The target was a DUF3805 domain-containing protein from Pseudomonadota.

Target sequence: MNIIETDFWCLMLPPEWSAEEEEGSVLITDQDGIGELAITTLVREPDGAPETSLLDIAQSESPEVSSWAAATFGDFLGVTGEFTEEGAVLQEWYLSHGVALLYCTYACDVEDAGMDMPAVEEILGTLVPGDALLVD

Starting nanobody, numbered sequentially along the chain: EVQLVESGGGLVQPGGSLTLSCAASSSLFLIMRMAWYRQAPGKKRELVAGIDPRGSREYMDSVKGRFTISRDNAKNSVYLQMNSLRAEDTAVYYCAAKGPGKYGREYWGQGTLVTVSS

Predicted starting complex, target first:
Amino acid sequence: MNIIETDFWCLMLPPEWSAEEEEGSVLITDQDGIGELAITTLVREPDGAPETSLLDIAQSESPEVSSWAAATFGDFLGVTGEFTEEGAVLQEWYLSHGVALLYCTYACDVEDAGMDMPAVEEILGTLVPGDALLVD
Amino acid sequence: EVQLVESGGGLVQPGGSLTLSCAASSSLFLIMRMAWYRQAPGKKRELVAGIDPRGSREYMDSVKGRFTISRDNAKNSVYLQMNSLRAEDTAVYYCAAKGPGKYGREYWGQGTLVTVSS
């Protein structure tokens, strides 16, 4: 088991899965290379204005998704949806905890749809807040 | 939806300068790789300059030393400073953004026309 730590979140990977940091995102792949899980962290500092809901953000950023469902991975709460584009299936999650918004995607070719999703959900299920989000 | 809006195009004499700007409507995608492309009539769209979130830059050979790409993350904006313009630089210039990884999504602006003519 490998632990992936960032300032805002941590998770655990099975031995056959690996992670690579790329320009503000963490790219996570299994050794067979079928699909790609990407986690992008955005930090929103409070400025006193009402915060836009995760659902509003998701609908604005991903209008291709026809319906959104609630998603929970530990302390990270939000919405998930999927769509198909140019021969690929994309599952998306917009999750938040405190000031952190996690934009997560799992994408694979259409012919592989569903194959790794249980493993991806198990990996996301190990999410915990990182040191920057911990409160005493 | 993510929107990229270009501005700053126009008519300029050879040897002149222009600054193109690209504003993103959402900061979610601005932290990705940004680029300027151009397309002249009857030609293929070509990469002009690119800049990643960490500021690493690339340029096509014909514009090196004349064009500079930059980004201002606080303003969700990318710029292309074009100096010593030539007639061959006449084209519609497009701002583009690409997400990380193999399945990263691409976003394109509507384009801004640059005409270099005496």

All structures and binding outcomes here came from computation, and none was measured.

Round 1 tested Y103L in the binder's CDR3. The tyrosine had rested against target E36, A88, A107 and C108 and hydrogen-bonded to D109. Predicted binding was far weaker than for the starting design, and the variant could not be placed reliably on the target. Leucine probably lacked the reach and flat surface to fill the site.

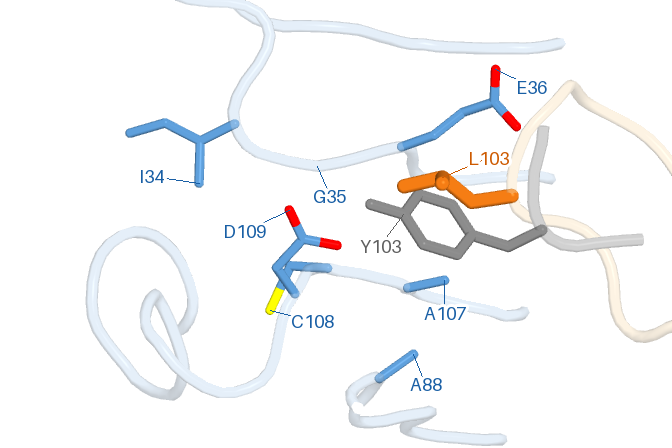
Y103L near target E36, A88, A107, C108 and D109, with the old side chain gray, the new one orange and target residues blue. The close-ups each come from a single predicted structure, whose polar contacts are dashed; the text follows the consensus of the predictions, so the two can differ.

Round 2 made R54I in CDR2, where the arginine had only grazed target E21 and E23. The variant came out ahead in the prediction and became the best design so far. The isoleucine made little contact with target E23, while binder V2 newly settled against target E61. These small differences did not clearly explain the gain.

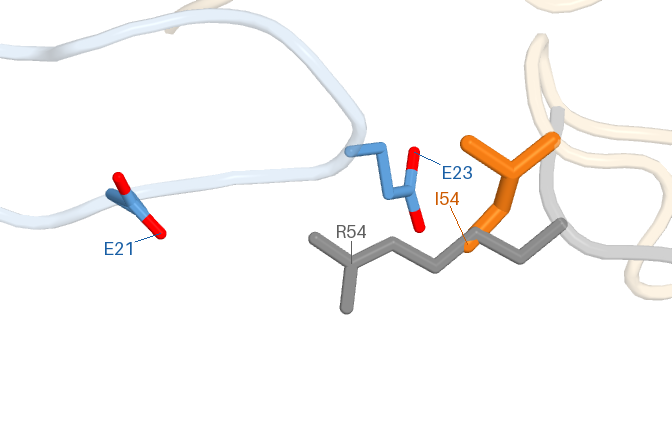
R54I beside target E21 and E23.

With R54I carried forward, round 3 added L28Y+K102L. In CDR1, L28 had lain against target E61, Y94 and Y103, and in CDR3 the backbone of K102 had hydrogen-bonded to target E36. The calculation strongly disfavored the pair and gave no dependable binding mode. Tyrosine may have crowded the leucine's site, or losing a positive charge may have hurt on this acidic target, but the effects could not be separated.

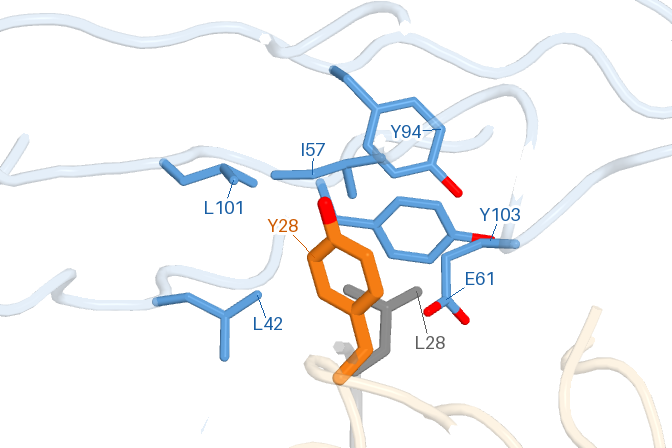
L28Y, overlaid on the earlier design's pose, among target L42, I57, E61, Y94 and Y103.

Round 4 combined L28N+Y103L, replacing the leucine beside target E61, Y94 and Y103 and the binder tyrosine that reached target D109. The variant came out far behind in the prediction, with its position on the target uncertain. Y103L had been damaging alone and could account for this, so the cost of a polar asparagine at binder position 28 remained unknown.

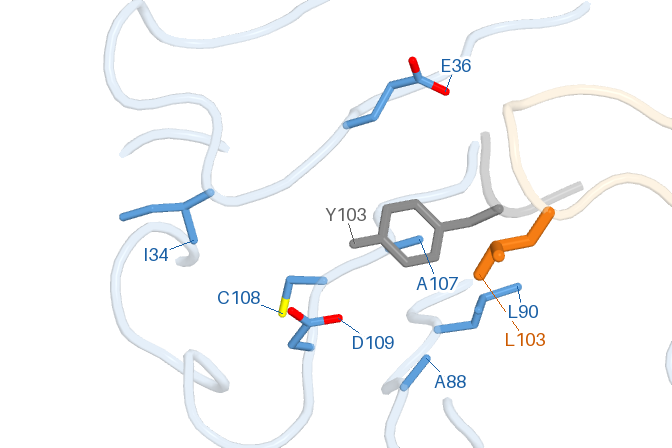
Y103L with target I34, E36, A88, L90 and A107 through D109.

Round 5 introduced P100N at a CDR3 proline that had touched target S25. Predicted binding was much weaker, and no reliable complex emerged. Because proline restricts the backbone, it may have mattered more for shaping the loop than for that modest contact.

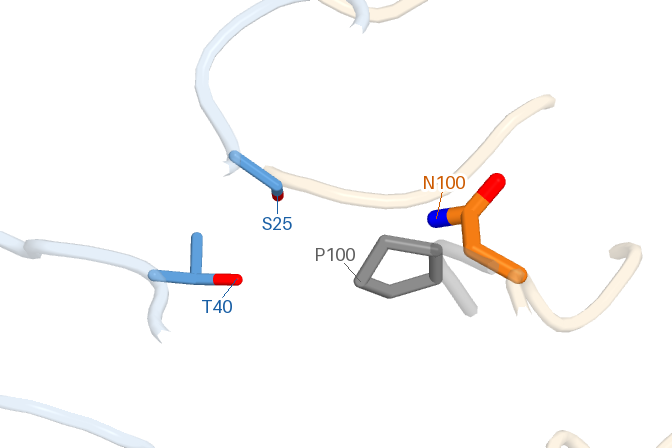
P100N, overlaid on the earlier design's pose, near target S25 and T40.

In round 6, Y103I replaced the binder ring that lay against target E36, A88, A107 and C108. The mutation was heavily disfavored by the calculation, leaving no trustworthy contacts to inspect. As with leucine, hydrophobic character alone seemed an inadequate substitute for tyrosine.

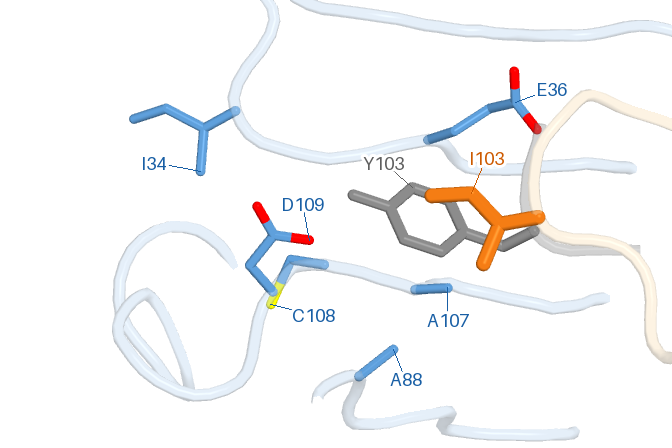
Y103I, overlaid on the earlier design's pose, near target E36, A88, A107, C108 and D109.

Round 7 tried S26W in CDR1, where the serine had hydrogen-bonded to target E61. It fell far behind the best design so far in the prediction and had no well-defined bound position. Tryptophan removed the hydroxyl and added considerable bulk, either of which could have unsettled the loop's fit.

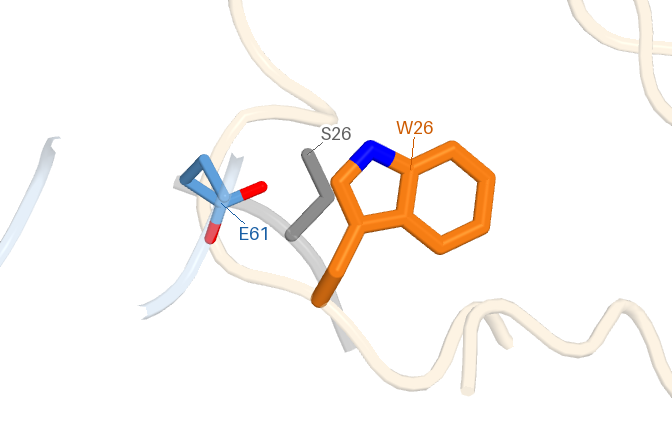
S26W next to target E61.

Round 8 tested Y103V, exchanging the binder tyrosine that had contacted target E36, A88 and A107 through D109. Predicted binding was far weaker, and the model could not settle on a placement. Valine, shorter still than leucine or isoleucine, probably left much of the ring's space empty.

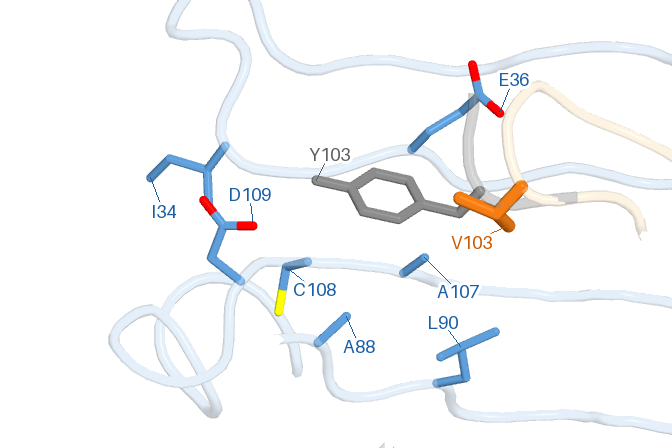
Y103V among target I34, E36, A88, L90 and A107 through D109.

Round 9 made G101Y in CDR3, at a glycine that had lightly brushed target E22, L27 and E36. The calculation disfavored it by a wide margin and produced no convincing complex. There may have been no room for a ring, or the loop may have needed a backbone shape that glycine adopts most easily.

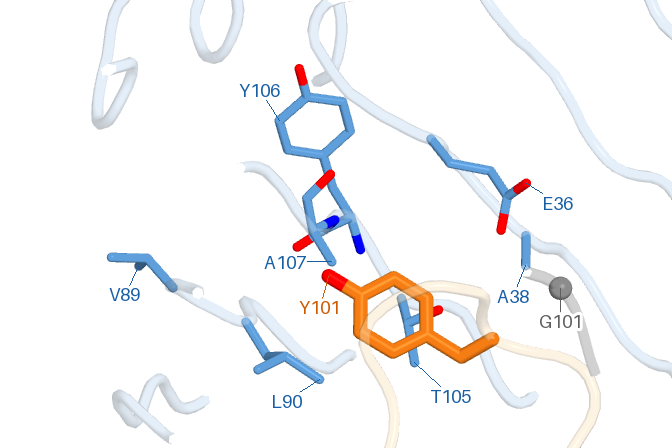
G101Y, overlaid on the earlier design's pose, near target E36, A38, L90 and A107.

Round 10 changed neighboring CDR1 residues with S27F+L28A. The backbone of S27 had hydrogen-bonded to target E61, and L28 had nestled against target E61, Y94 and Y103. The pair came out behind in the prediction. Both new residues touched target E61 and bonded to it through their backbones, but alanine did not reach the target tyrosines. Among other shifts, binder V2 lost contact with target E61 and binder I31 with target T40, while binder P100 gained target A38. Losing the leucine's hydrophobic contacts was a plausible cause, though neither mutation was tested alone.

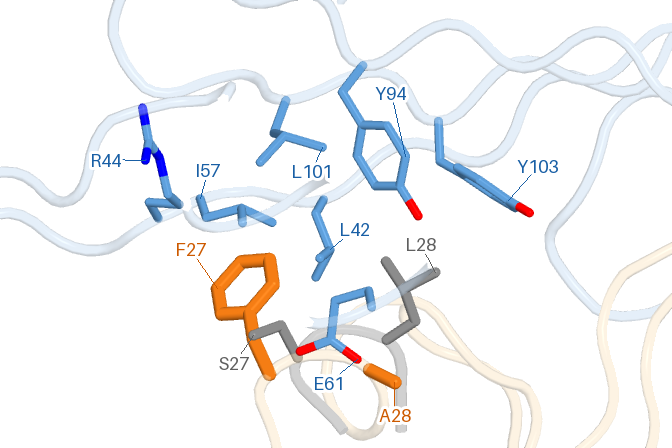
S27F+L28A with target L42, I57, E61, Y94 and Y103.

Round 11 paired D52R+P100S. In CDR2, D52 had sat against the similarly charged target E23, while binder P100 had met target S25. Predicted binding was much weaker, with no credible bound arrangement. Arginine might have been expected to suit a nearby glutamate, and round 5 made the lost proline a suspect, but arginine's bulk could also have contributed.

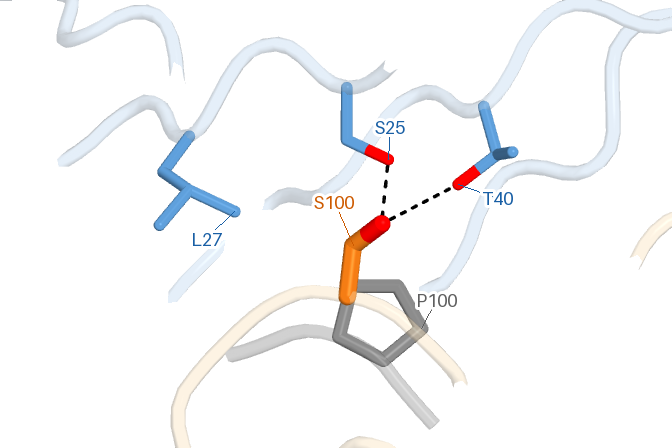
P100S near target S25, L27 and T40.

Round 12 put G101P+G104D into CDR3. G101 had skimmed target E22, L27 and E36, and G104 had made no consistent contact. The variant was strongly disfavored by the calculation, and its interface could not be modelled with confidence. Replacing the glycines may have distorted the loop, and the acidic target may also have repelled the aspartate.

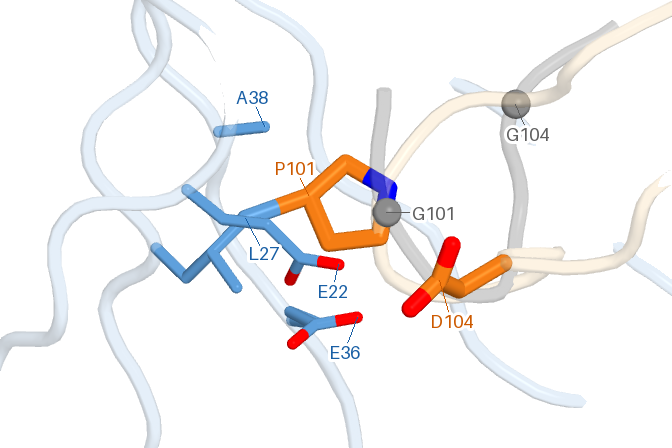
G101P+G104D near target E22, L27, E36 and A38.

Round 13 tried Y103K at the binder tyrosine that had touched target E36 and hydrogen-bonded to D109. It came out far behind in the prediction, without a reliable placement. Even with acidic neighbors, a flexible, positively charged side chain apparently could not stand in for the aromatic ring.

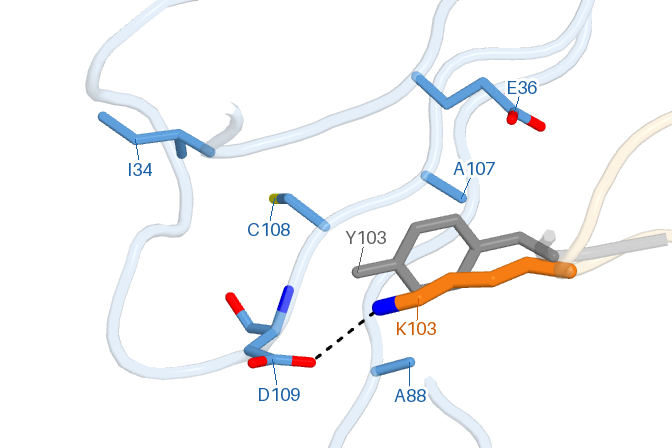
Y103K with target E36, A88, A107, C108 and D109.

Round 14 tested Y107K in CDR3, where the tyrosine had made only glancing contact with target E61. Predicted binding was far stronger, making R54I+Y107K the best design so far. The lysine formed a salt bridge with target E64. Binder P100 shifted from target S25 to target T40 and Y103, binder R105 gained contact with target S62, and binder E1 lost its backbone hydrogen bond to target S60. The gain probably came from trading an underused ring for a complementary charge, perhaps helped by the altered packing.

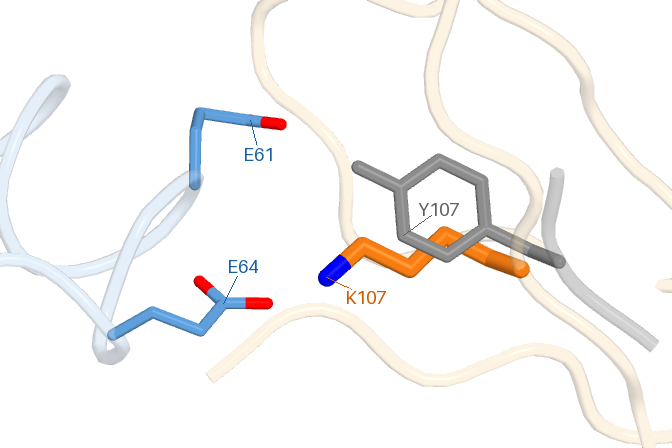
Y107K beside target E61 and E64.

Round 15 applied D52S+I54R to that design. Binder D52 had remained close to the like charge of target E23, and binder I54 had scarcely reached target E23 and G24. The calculation favored the pair, and both mutations were kept. S52 hydrogen-bonded to target E23, while R54 formed a salt bridge with target E21 and a backbone hydrogen bond to E23. Both also rested against E23. Removing the repulsive aspartate may have let arginine engage as it had not before round 2, although the separate contributions were not established.

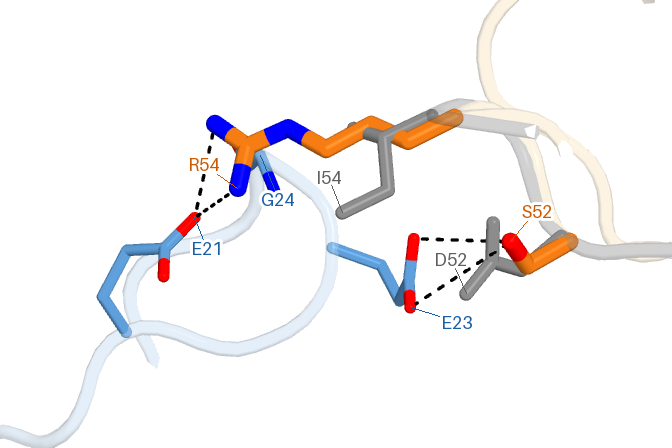
D52S+I54R with target E21, E23 and G24.

The best design overall carried D52S+Y107K, with position 54 back at its starting arginine. Its modelled interface was confident, and its predicted binding was far stronger than that of the starting nanobody.

Final sequence: EVQLVESGGGLVQPGGSLTLSCAASSSLFLIMRMAWYRQAPGKKRELVAGISPRGSREYMDSVKGRFTISRDNAKNSVYLQMNSLRAEDTAVYYCAAKGPGKYGREKWGQGTLVTVSS

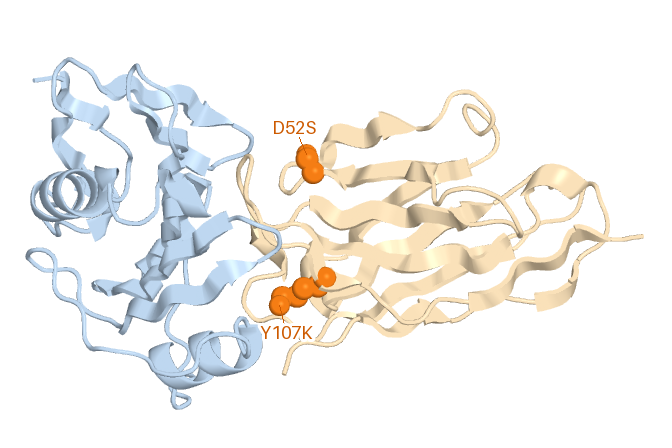
The whole final complex, with the target pale blue, the binder pale orange and the side chains changed by D52S+Y107K as orange spheres.

Overall, the predictions favored a binder that met this target's glutamates with positive charges and hydrogen-bond donors. In CDR2, that meant a small, neutral S52 together with R54, facing target E21 and E23. In CDR3, it meant basic residues at 105 and 107: in the final model, R105 formed salt bridges with target E64 and E92, while K107 bonded to the backbone of target E61. In CDR1, the favored designs kept a small, polar S26 beside target E61, hydrophobic L28 against target Y94 and Y103, and I31 against target T40, L42 and Y103.

The clearest predicted preference was for tyrosine at binder position 103, where leucine, isoleucine, valine and lysine were all strongly disfavored. The calculations also favored keeping binder P100 and G101, and pointed toward avoiding bulky side chains at binder positions 26 and 101 and an acidic residue facing target E23.